Substitutions in a minibinder against bacterial ATP synthase subunit delta

The target is the delta subunit of a bacterial ATP synthase, which helps join the enzyme's catalytic head to its peripheral stalk. The site is mostly helical, with hydrophobic residues such as Ile44, Leu51, Val54, Ile68 and Val72 among polar ones such as Glu43, Ser47, Glu50 and Ser71. Loops add Ser48, Ile60 and His76.

Target sequence: MANNTDKQISTSAKNYADSLIQIGKDGIMSFDAILNDLNTVKEITGSSDELVKVMENPAISINSKNEILDSVFSNHISDKIINFLKILIDKKRFNELNQIIQAYSNEVDNINNIKRVEVISAIEITEDRRQRLIEKLQNKLQKNVIVNWVLDSEIIGGLVIKIDDDVIDNSLKNKLENLSKNII

The 69-residue starting binder: SAHELWLLKMSVKILPLFAKLARKIIKEGKDENRRGEADSDAKVKENQEDLKHYEEKIVRLQKEIARMQ

Co-folded model of the target and the binder:
Amino acid sequence: MANNTDKQISTSAKNYADSLIQIGKDGIMSFDAILNDLNTVKEITGSSDELVKVMENPAISINSKNEILDSVFSNHISDKIINFLKILIDKKRFNELNQIIQAYSNEVDNINNIKRVEVISAIEITEDRRQRLIEKLQNKLQKNVIVNWVLDSEIIGGLVIKIDDDVIDNSLKNKLENLSKNII
Amino acid sequence: SAHELWLLKMSVKILPLFAKLARKIIKEGKDENRRGEADSDAKVKENQEDLKHYEEKIVRLQKEIARMQ
Repeated sequence: MANNTDKQISTSAKNYADSLIQIGKDGIMSFDAILNDLNTVKEITGSSDELVKVMENPAISINSKNEILDSVFSNHISDKIINFLKILIDKKRFNELNQIIQAYSNEVDNINNIKRVEVISAIEITEDRRQRLIEKLQNKLQKNVIVNWVLDSEIIGGLVIKIDDDVIDNSLKNKLENLSKNII
Repeated sequence: SAHELWLLKMSVKILPLFAKLARKIIKEGKDENRRGEADSDAKVKENQEDLKHYEEKIVRLQKEIARMQ
């Protein structure tokens, strides 16, 4: 993996995601409506290994795959997103679907000035303290911040804050490890 | 939960489509073998296994849906 923020996202997947972004910019569907439809696709494909196997099978005709896409999705997502899936089938890129959805979500975050942050704590953080940390992060980053709160008792105490590739490790585990290295 | 039930019902709706496709491929492969037009034994066997899987899973999921309602 060369770039941790892209997490195995190919140039091809980014290009397909840009097509979805352009649909949103053109006002054909809102960014949120596109994302909701993509999440529906992700849930259905994630719950059915059989659907994924069929869509990726080169021995099955494109017409059969398109009929299945219509049957599965026509009452659940926009025809625009169904047509997008049909293009992926035609270009033999259905295996990149999860990468495409991630690339779309990342670019919508960028457009909305959102930074996603992971905060690791040994114990549950009160809602008041959660909100205060969010405000501090927003002021420091000058972005809207969405936090993934993770419990990990192995850090013993304190916080580990992960922002992209940067780590701010104020955990008690790290402080104790640093003290043991410095004992003379 | 209502979301889990929805996903199970979607699976029960989807799997018959795959069973229908598998049956078509099996019939075509057996016809090709009988006419000597191709060696389709591996394709037929693979789709027979897939068809069995789809049919068994449909029954299992229908029972699970009934238990949840």

All structures and outcomes here are computed, so a better or worse label describes a predicted interface that no experiment has checked. Each variant is made from, and compared with, the best design so far, called the parent. Substitutions are always in the binder.

The first variant is p.Tyr54Arg, in the binder's second helix, where the tyrosine rests against target Glu50. It is a large predicted loss, and the binder can no longer be placed with confidence. Arginine might look like a natural partner for glutamate, but a flexible charged chain probably cannot replace the ring's broad surface.

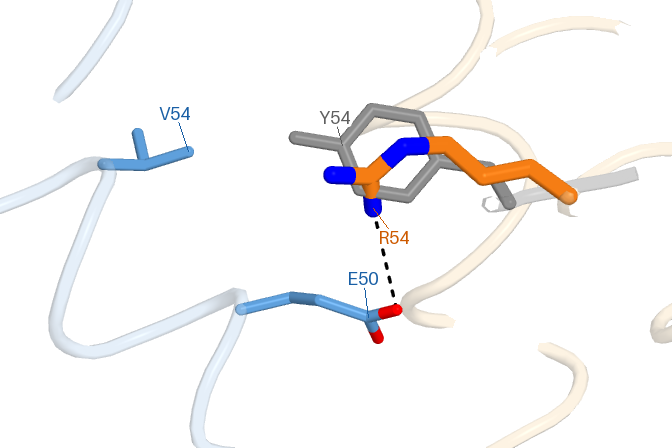
Close-up of p.Tyr54Arg with target Glu50 and Val54, showing the old side chain in gray, the new one in orange and target residues in blue. Throughout, dashed lines are the polar contacts of just the one model drawn; the text goes by what most predictions agree on, which may be fewer bonds.

In the first helix, p.Leu17Thr replaces a leucine that lies against target Ser71. This variant ranks worse. The threonine only grazes target Ile68, so the likely cost is lost reach, perhaps along with threonine's weaker preference for helices.

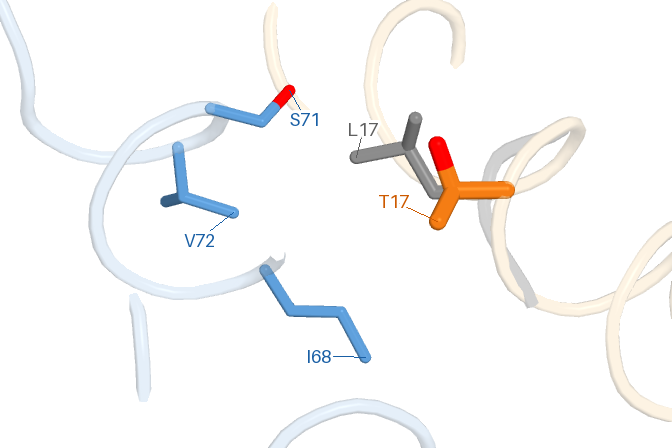
The p.Leu17Thr substitution with target Ile68, Ser71 and Val72.

With p.Leu15His, the change falls on a first-helix leucine touching target Glu50. The result is a poorer predicted binder. No dependable binding arrangement emerges, so the contacts offer no explanation, though a rigid ring may be awkward here.

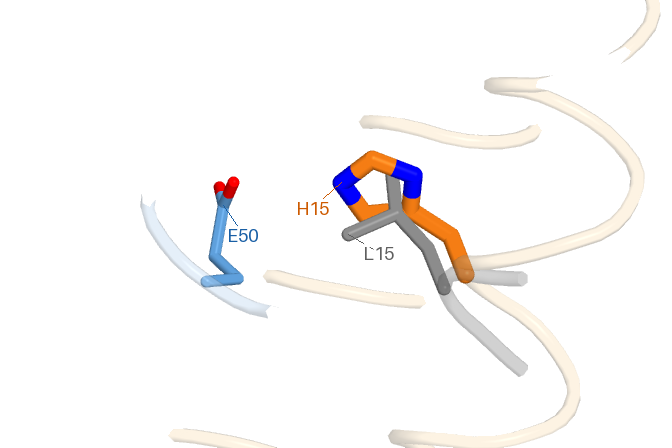
Target Glu50 beside p.Leu15His.

The substitution p.Tyr54Glu returns to the tyrosine lying on target Glu50. It ranks far worse, and the binder's position becomes uncertain. Like charges could repel, but since arginine also fares badly, loss of the ring is the simpler explanation.

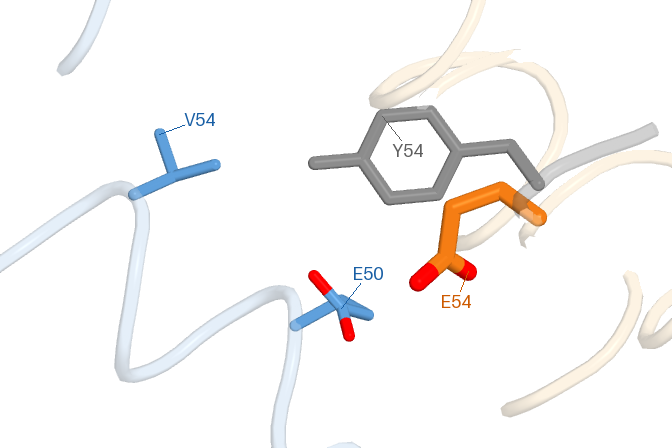
A view of p.Tyr54Glu with target Glu50 and Val54.

The pair p.Ile14Trp + p.Leu15Thr alters first-helix neighbors that contact target Val72 and Glu50, respectively. Together they give a large predicted loss, with no reliable model of the complex. Tryptophan may be too bulky for the isoleucine's space, but its effect cannot be separated from the threonine's.

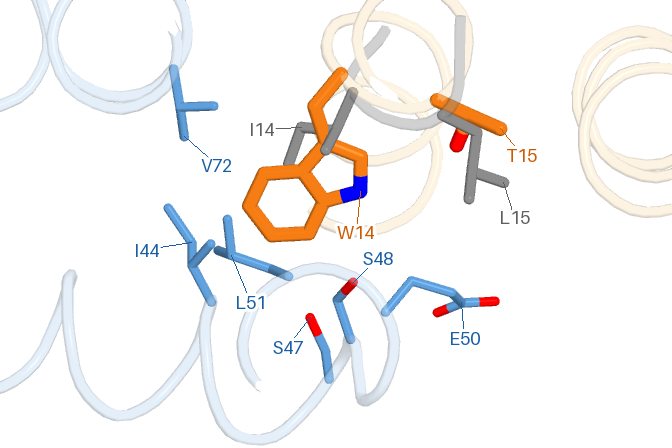
The pair p.Ile14Trp + p.Leu15Thr among target Ile44, Ser47, Ser48, Glu50, Leu51 and Val72.

In p.Leu15Asp + p.Leu17Val, the leucines against target Glu50 and Ser71 are both replaced. This is a far poorer predicted binder, and how it would sit is unresolved. Aspartate brings a negative charge near a glutamate, while valine shortens position 17 much as threonine does. Either or both could be responsible.

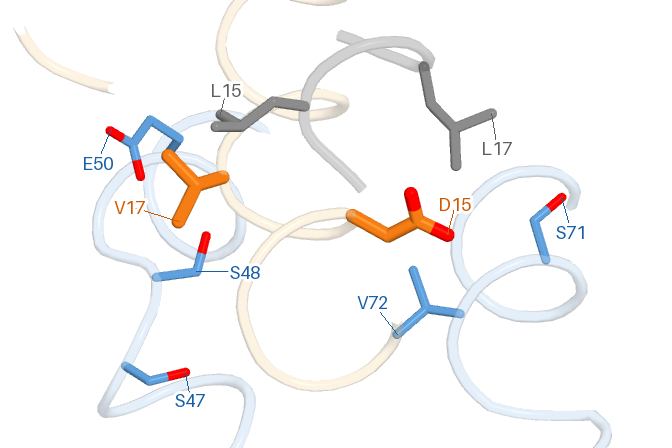
The p.Leu15Asp + p.Leu17Val variant laid onto the parent's pose, with target Ser47, Ser48, Glu50, Ser71 and Val72.

Near the start of the first helix, p.His3Phe exchanges a histidine that hydrogen-bonds to target Glu43. The variant ranks worse and has no trustworthy placement. Phenylalanine keeps a ring but has no side-chain donor, so it cannot make that bond, which plausibly accounts for the loss.

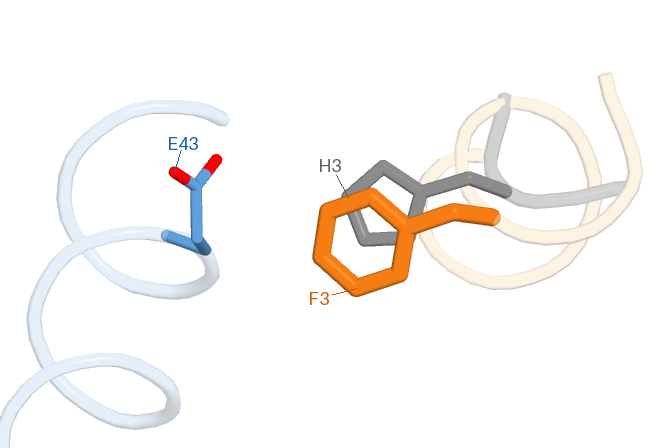
Target Glu43 and the p.His3Phe substitution.

One turn along, p.Leu7Tyr changes a leucine that also meets target Glu43. The outcome is a predicted loss. The complex is too uncertain to read contacts from, but an aromatic ring may crowd a spot that accommodates leucine.

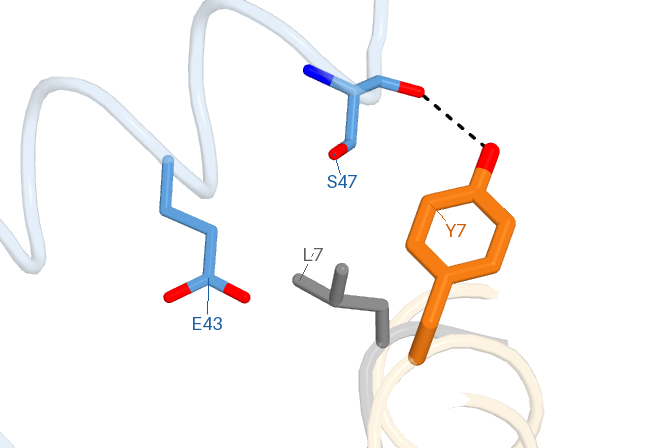
Close-up of p.Leu7Tyr with target Glu43 and Ser47.

The variant p.Met10Phe + p.Tyr54Glu changes a first-helix methionine against target His76 along with the tyrosine on target Glu50. It ranks far worse, without a convincing bound arrangement. Because p.Tyr54Glu causes a large loss by itself, this says little about phenylalanine at position 10.

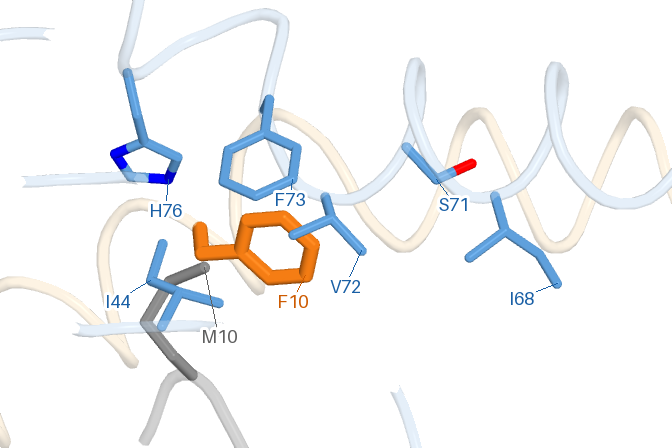
The p.Met10Phe substitution, with the variant laid onto the parent's pose, among target Ile44, Ile68, Ser71, Val72, Phe73 and His76.

Farther down the first helix, p.Leu21Tyr replaces the leucine touching target Ile60, a loop residue. This makes a poorer predicted binder, whose docking remains in doubt. A compact aliphatic side chain probably suits this hydrophobic contact better than a long ring with a polar tip.

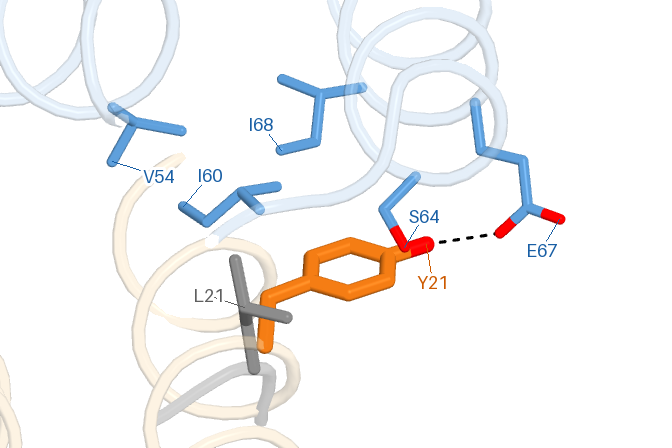
The p.Leu21Tyr substitution with target Val54, Ile60, Ser64, Glu67 and Ile68.

Two second-helix charges are involved in p.Asp50Glu + p.Lys57Val. Binder Asp50 forms a salt bridge with target Lys53, while binder Lys57 lies along target Glu50 and forms a salt bridge with it. The predicted loss is large, and no binding mode is well supported. Glutamate keeps its charge whereas valine gives up both charge and reach, making position 57 the likelier cause, though neither substitution is tested alone.

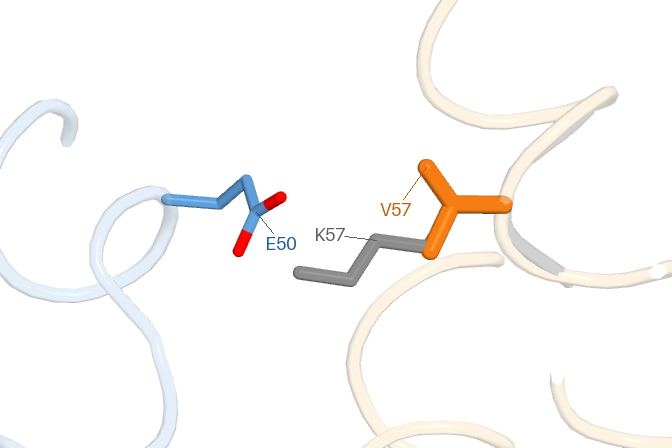
Target Glu50 with p.Lys57Val, the variant laid onto the parent's pose.

In the middle of the first helix, p.Ser11Asn changes a serine that only brushes target Ser47. It brings a predicted gain. The asparagine hydrogen-bonds to Ser47, probably because its longer side chain carries a polar group across a gap that serine hardly spans. This variant becomes the parent.

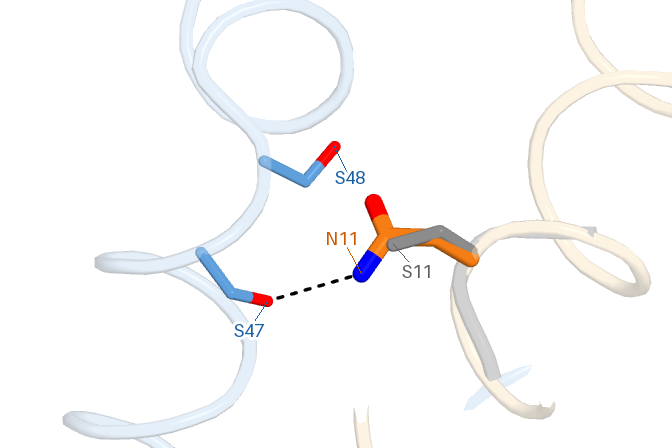
A view of p.Ser11Asn with target Ser47 and Ser48.

Next, p.Leu15Asn + p.Gly29Ala combines a change to the leucine on target Glu50 with one at a first-helix glycine that has no consistent target contact. The pair ranks better, and both substitutions are carried forward. Asn15 makes only glancing contact with Glu50 and Ala29 still has no lasting contact, so the contacts do not explain the gain. Alanine may steady the helix, or a small neutral amide may sit comfortably beside the glutamate, but neither can be credited separately.

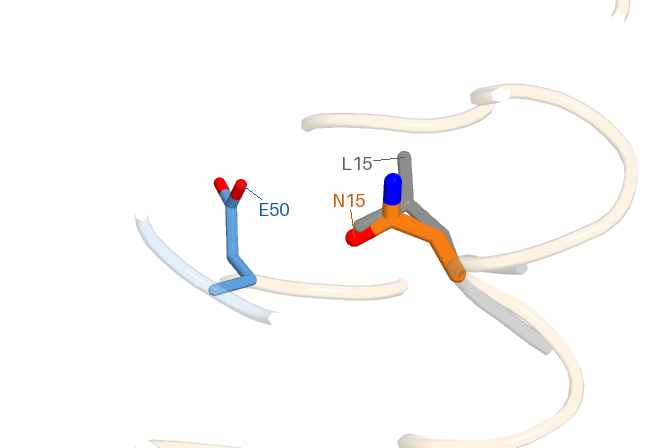
The p.Leu15Asn substitution beside target Glu50.

The substitution p.Leu7Phe replaces a leucine that, in this parent, touches target Glu43 and Ser47. It is a far poorer predicted binder. The phenylalanine meets the same two residues, and binder Lys57 gains packing against target Glu50, but binder His3 loses its hydrogen bond to target Glu43. Taken with the tyrosine result, this suggests that a ring at position 7 disturbs the local fit.

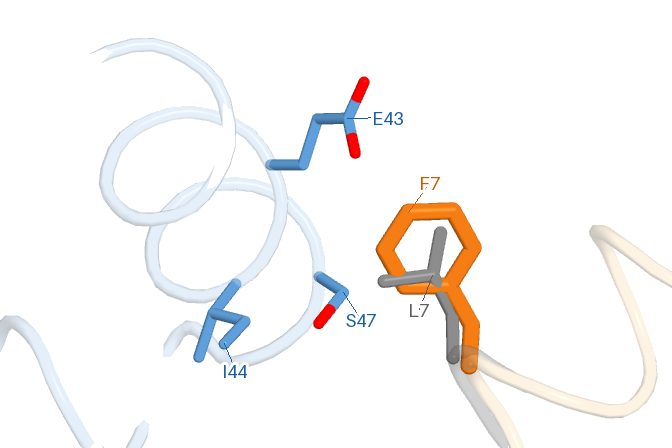
Close-up of p.Leu7Phe with target Glu43, Ile44 and Ser47.

With p.Lys24Arg, a first-helix lysine lacking any regular target contact becomes another basic residue. The ranking is essentially unchanged, and the parent keeps its lysine. Arginine does form a hydrogen bond to target Ser64, but a bond at the interface's edge may barely repay the cost of displacing water and fixing a flexible side chain.

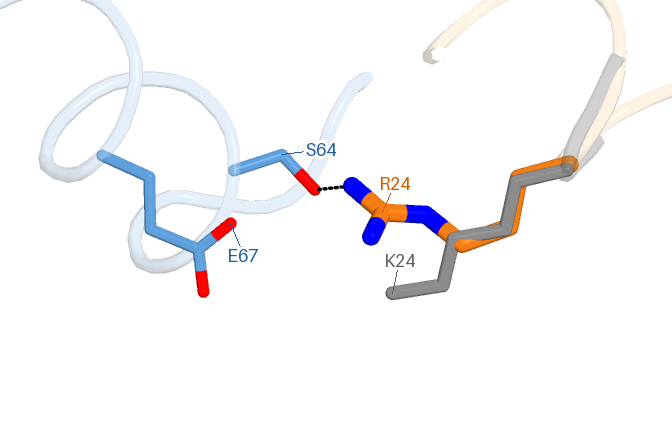
Target Ser64 and Glu67 with p.Lys24Arg.

The variant p.Tyr54Lys again replaces the tyrosine against target Glu50. A large predicted loss follows, and the model cannot settle on a placement. Lysine thus joins arginine and glutamate, suggesting that neither sign of charge makes up for the ring.

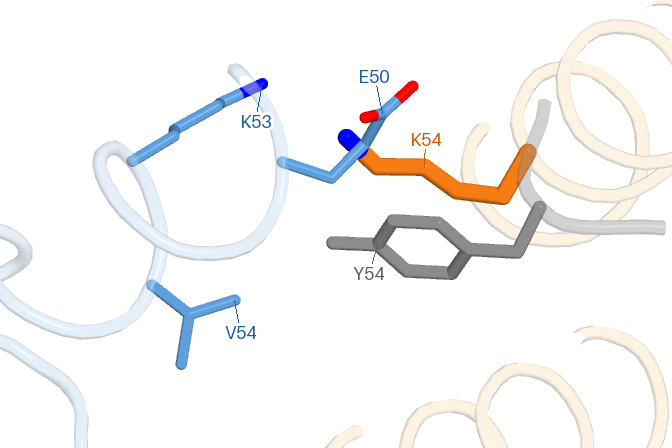
The p.Tyr54Lys variant laid onto the parent's pose, with target Glu50, Lys53 and Val54.

At the center of the interface, p.Phe18Leu changes a first-helix phenylalanine that contacts target Glu50, Leu51, Val54 and Ile68. The variant is a better predicted binder and becomes the parent. Leucine keeps all those partners, while binder Ile14 now reaches target Leu51 and binder Lys13 hydrogen-bonds to the backbone of target Ser71. The smaller hydrophobic side chain seems to let the helix settle more closely.

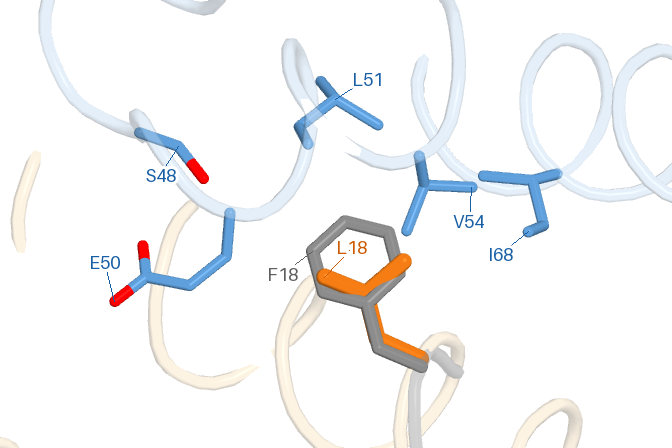
The p.Phe18Leu substitution among target Ser48, Glu50, Leu51, Val54 and Ile68.

In p.Tyr54Thr, a small neutral residue takes the place of the tyrosine on target Glu50. It ranks worse. Thr54 has no persistent target contact, and binder Leu18 loses target Ile68, although binder Leu21 picks up target Val54 and binder Ile25 picks up target Ile60. The binder appears to shift without the ring's support, and the new contacts evidently do not compensate.

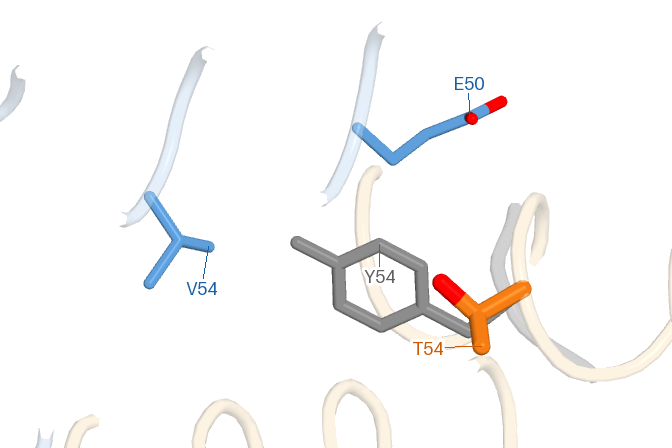
A view of p.Tyr54Thr with target Glu50 and Val54.

The best design overall is therefore p.Ser11Asn + p.Leu15Asn + p.Phe18Leu + p.Gly29Ala. It ranks far better than the starting binder, and its interface is predicted with confidence.

Its sequence is: SAHELWLLKMNVKINPLLAKLARKIIKEAKDENRRGEADSDAKVKENQEDLKHYEEKIVRLQKEIARMQ

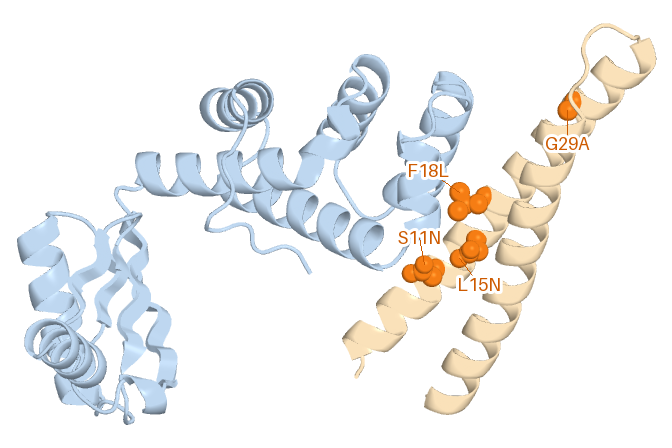
The whole final complex, with the target in pale blue, the binder in pale orange and side chains that differ from the start as orange spheres.

For this target, the predictions favor a first helix with a stripe of moderately sized hydrophobic side chains. Binder Leu18 sits centrally against target Glu50, Leu51, Val54 and Ile68, where leucine does better than phenylalanine. Around it, binder Ile14 meets target Leu51 and Val72, Leu17 reaches target Ser71, and Leu21 covers target Ile60 and Ile68. Toward the start of the helix, binder Leu7 lies on target Glu43, Trp6 on target Ile44, and Met10 on target Ile44 and His76, though these last two positions are never varied alone.

The favored polar contacts are hydrogen bonds from binder His3 to target Glu43 and from binder Asn11 to target Ser47, accompanied by binder Lys13 bonding to the target's Ser71 backbone. On the second helix, binder His53, Tyr54 and Lys57 gather around target Glu50, supplying a hydrogen bond, an aromatic surface and a salt bridge. Tyrosine outranks every replacement tried at position 54. Binder Asn15 and Ala29 are supported only as a pair.

The predictions argue against aromatic rings at binder positions 7 and 21, phenylalanine at 3, histidine at 15, a shortened side chain at 17 and, most strongly, charged replacements for Tyr54. An extra contact is not enough by itself, as the hydrogen bond from binder Arg24 shows, and what the predictions favor is a side chain that fits while preserving the contacts around it.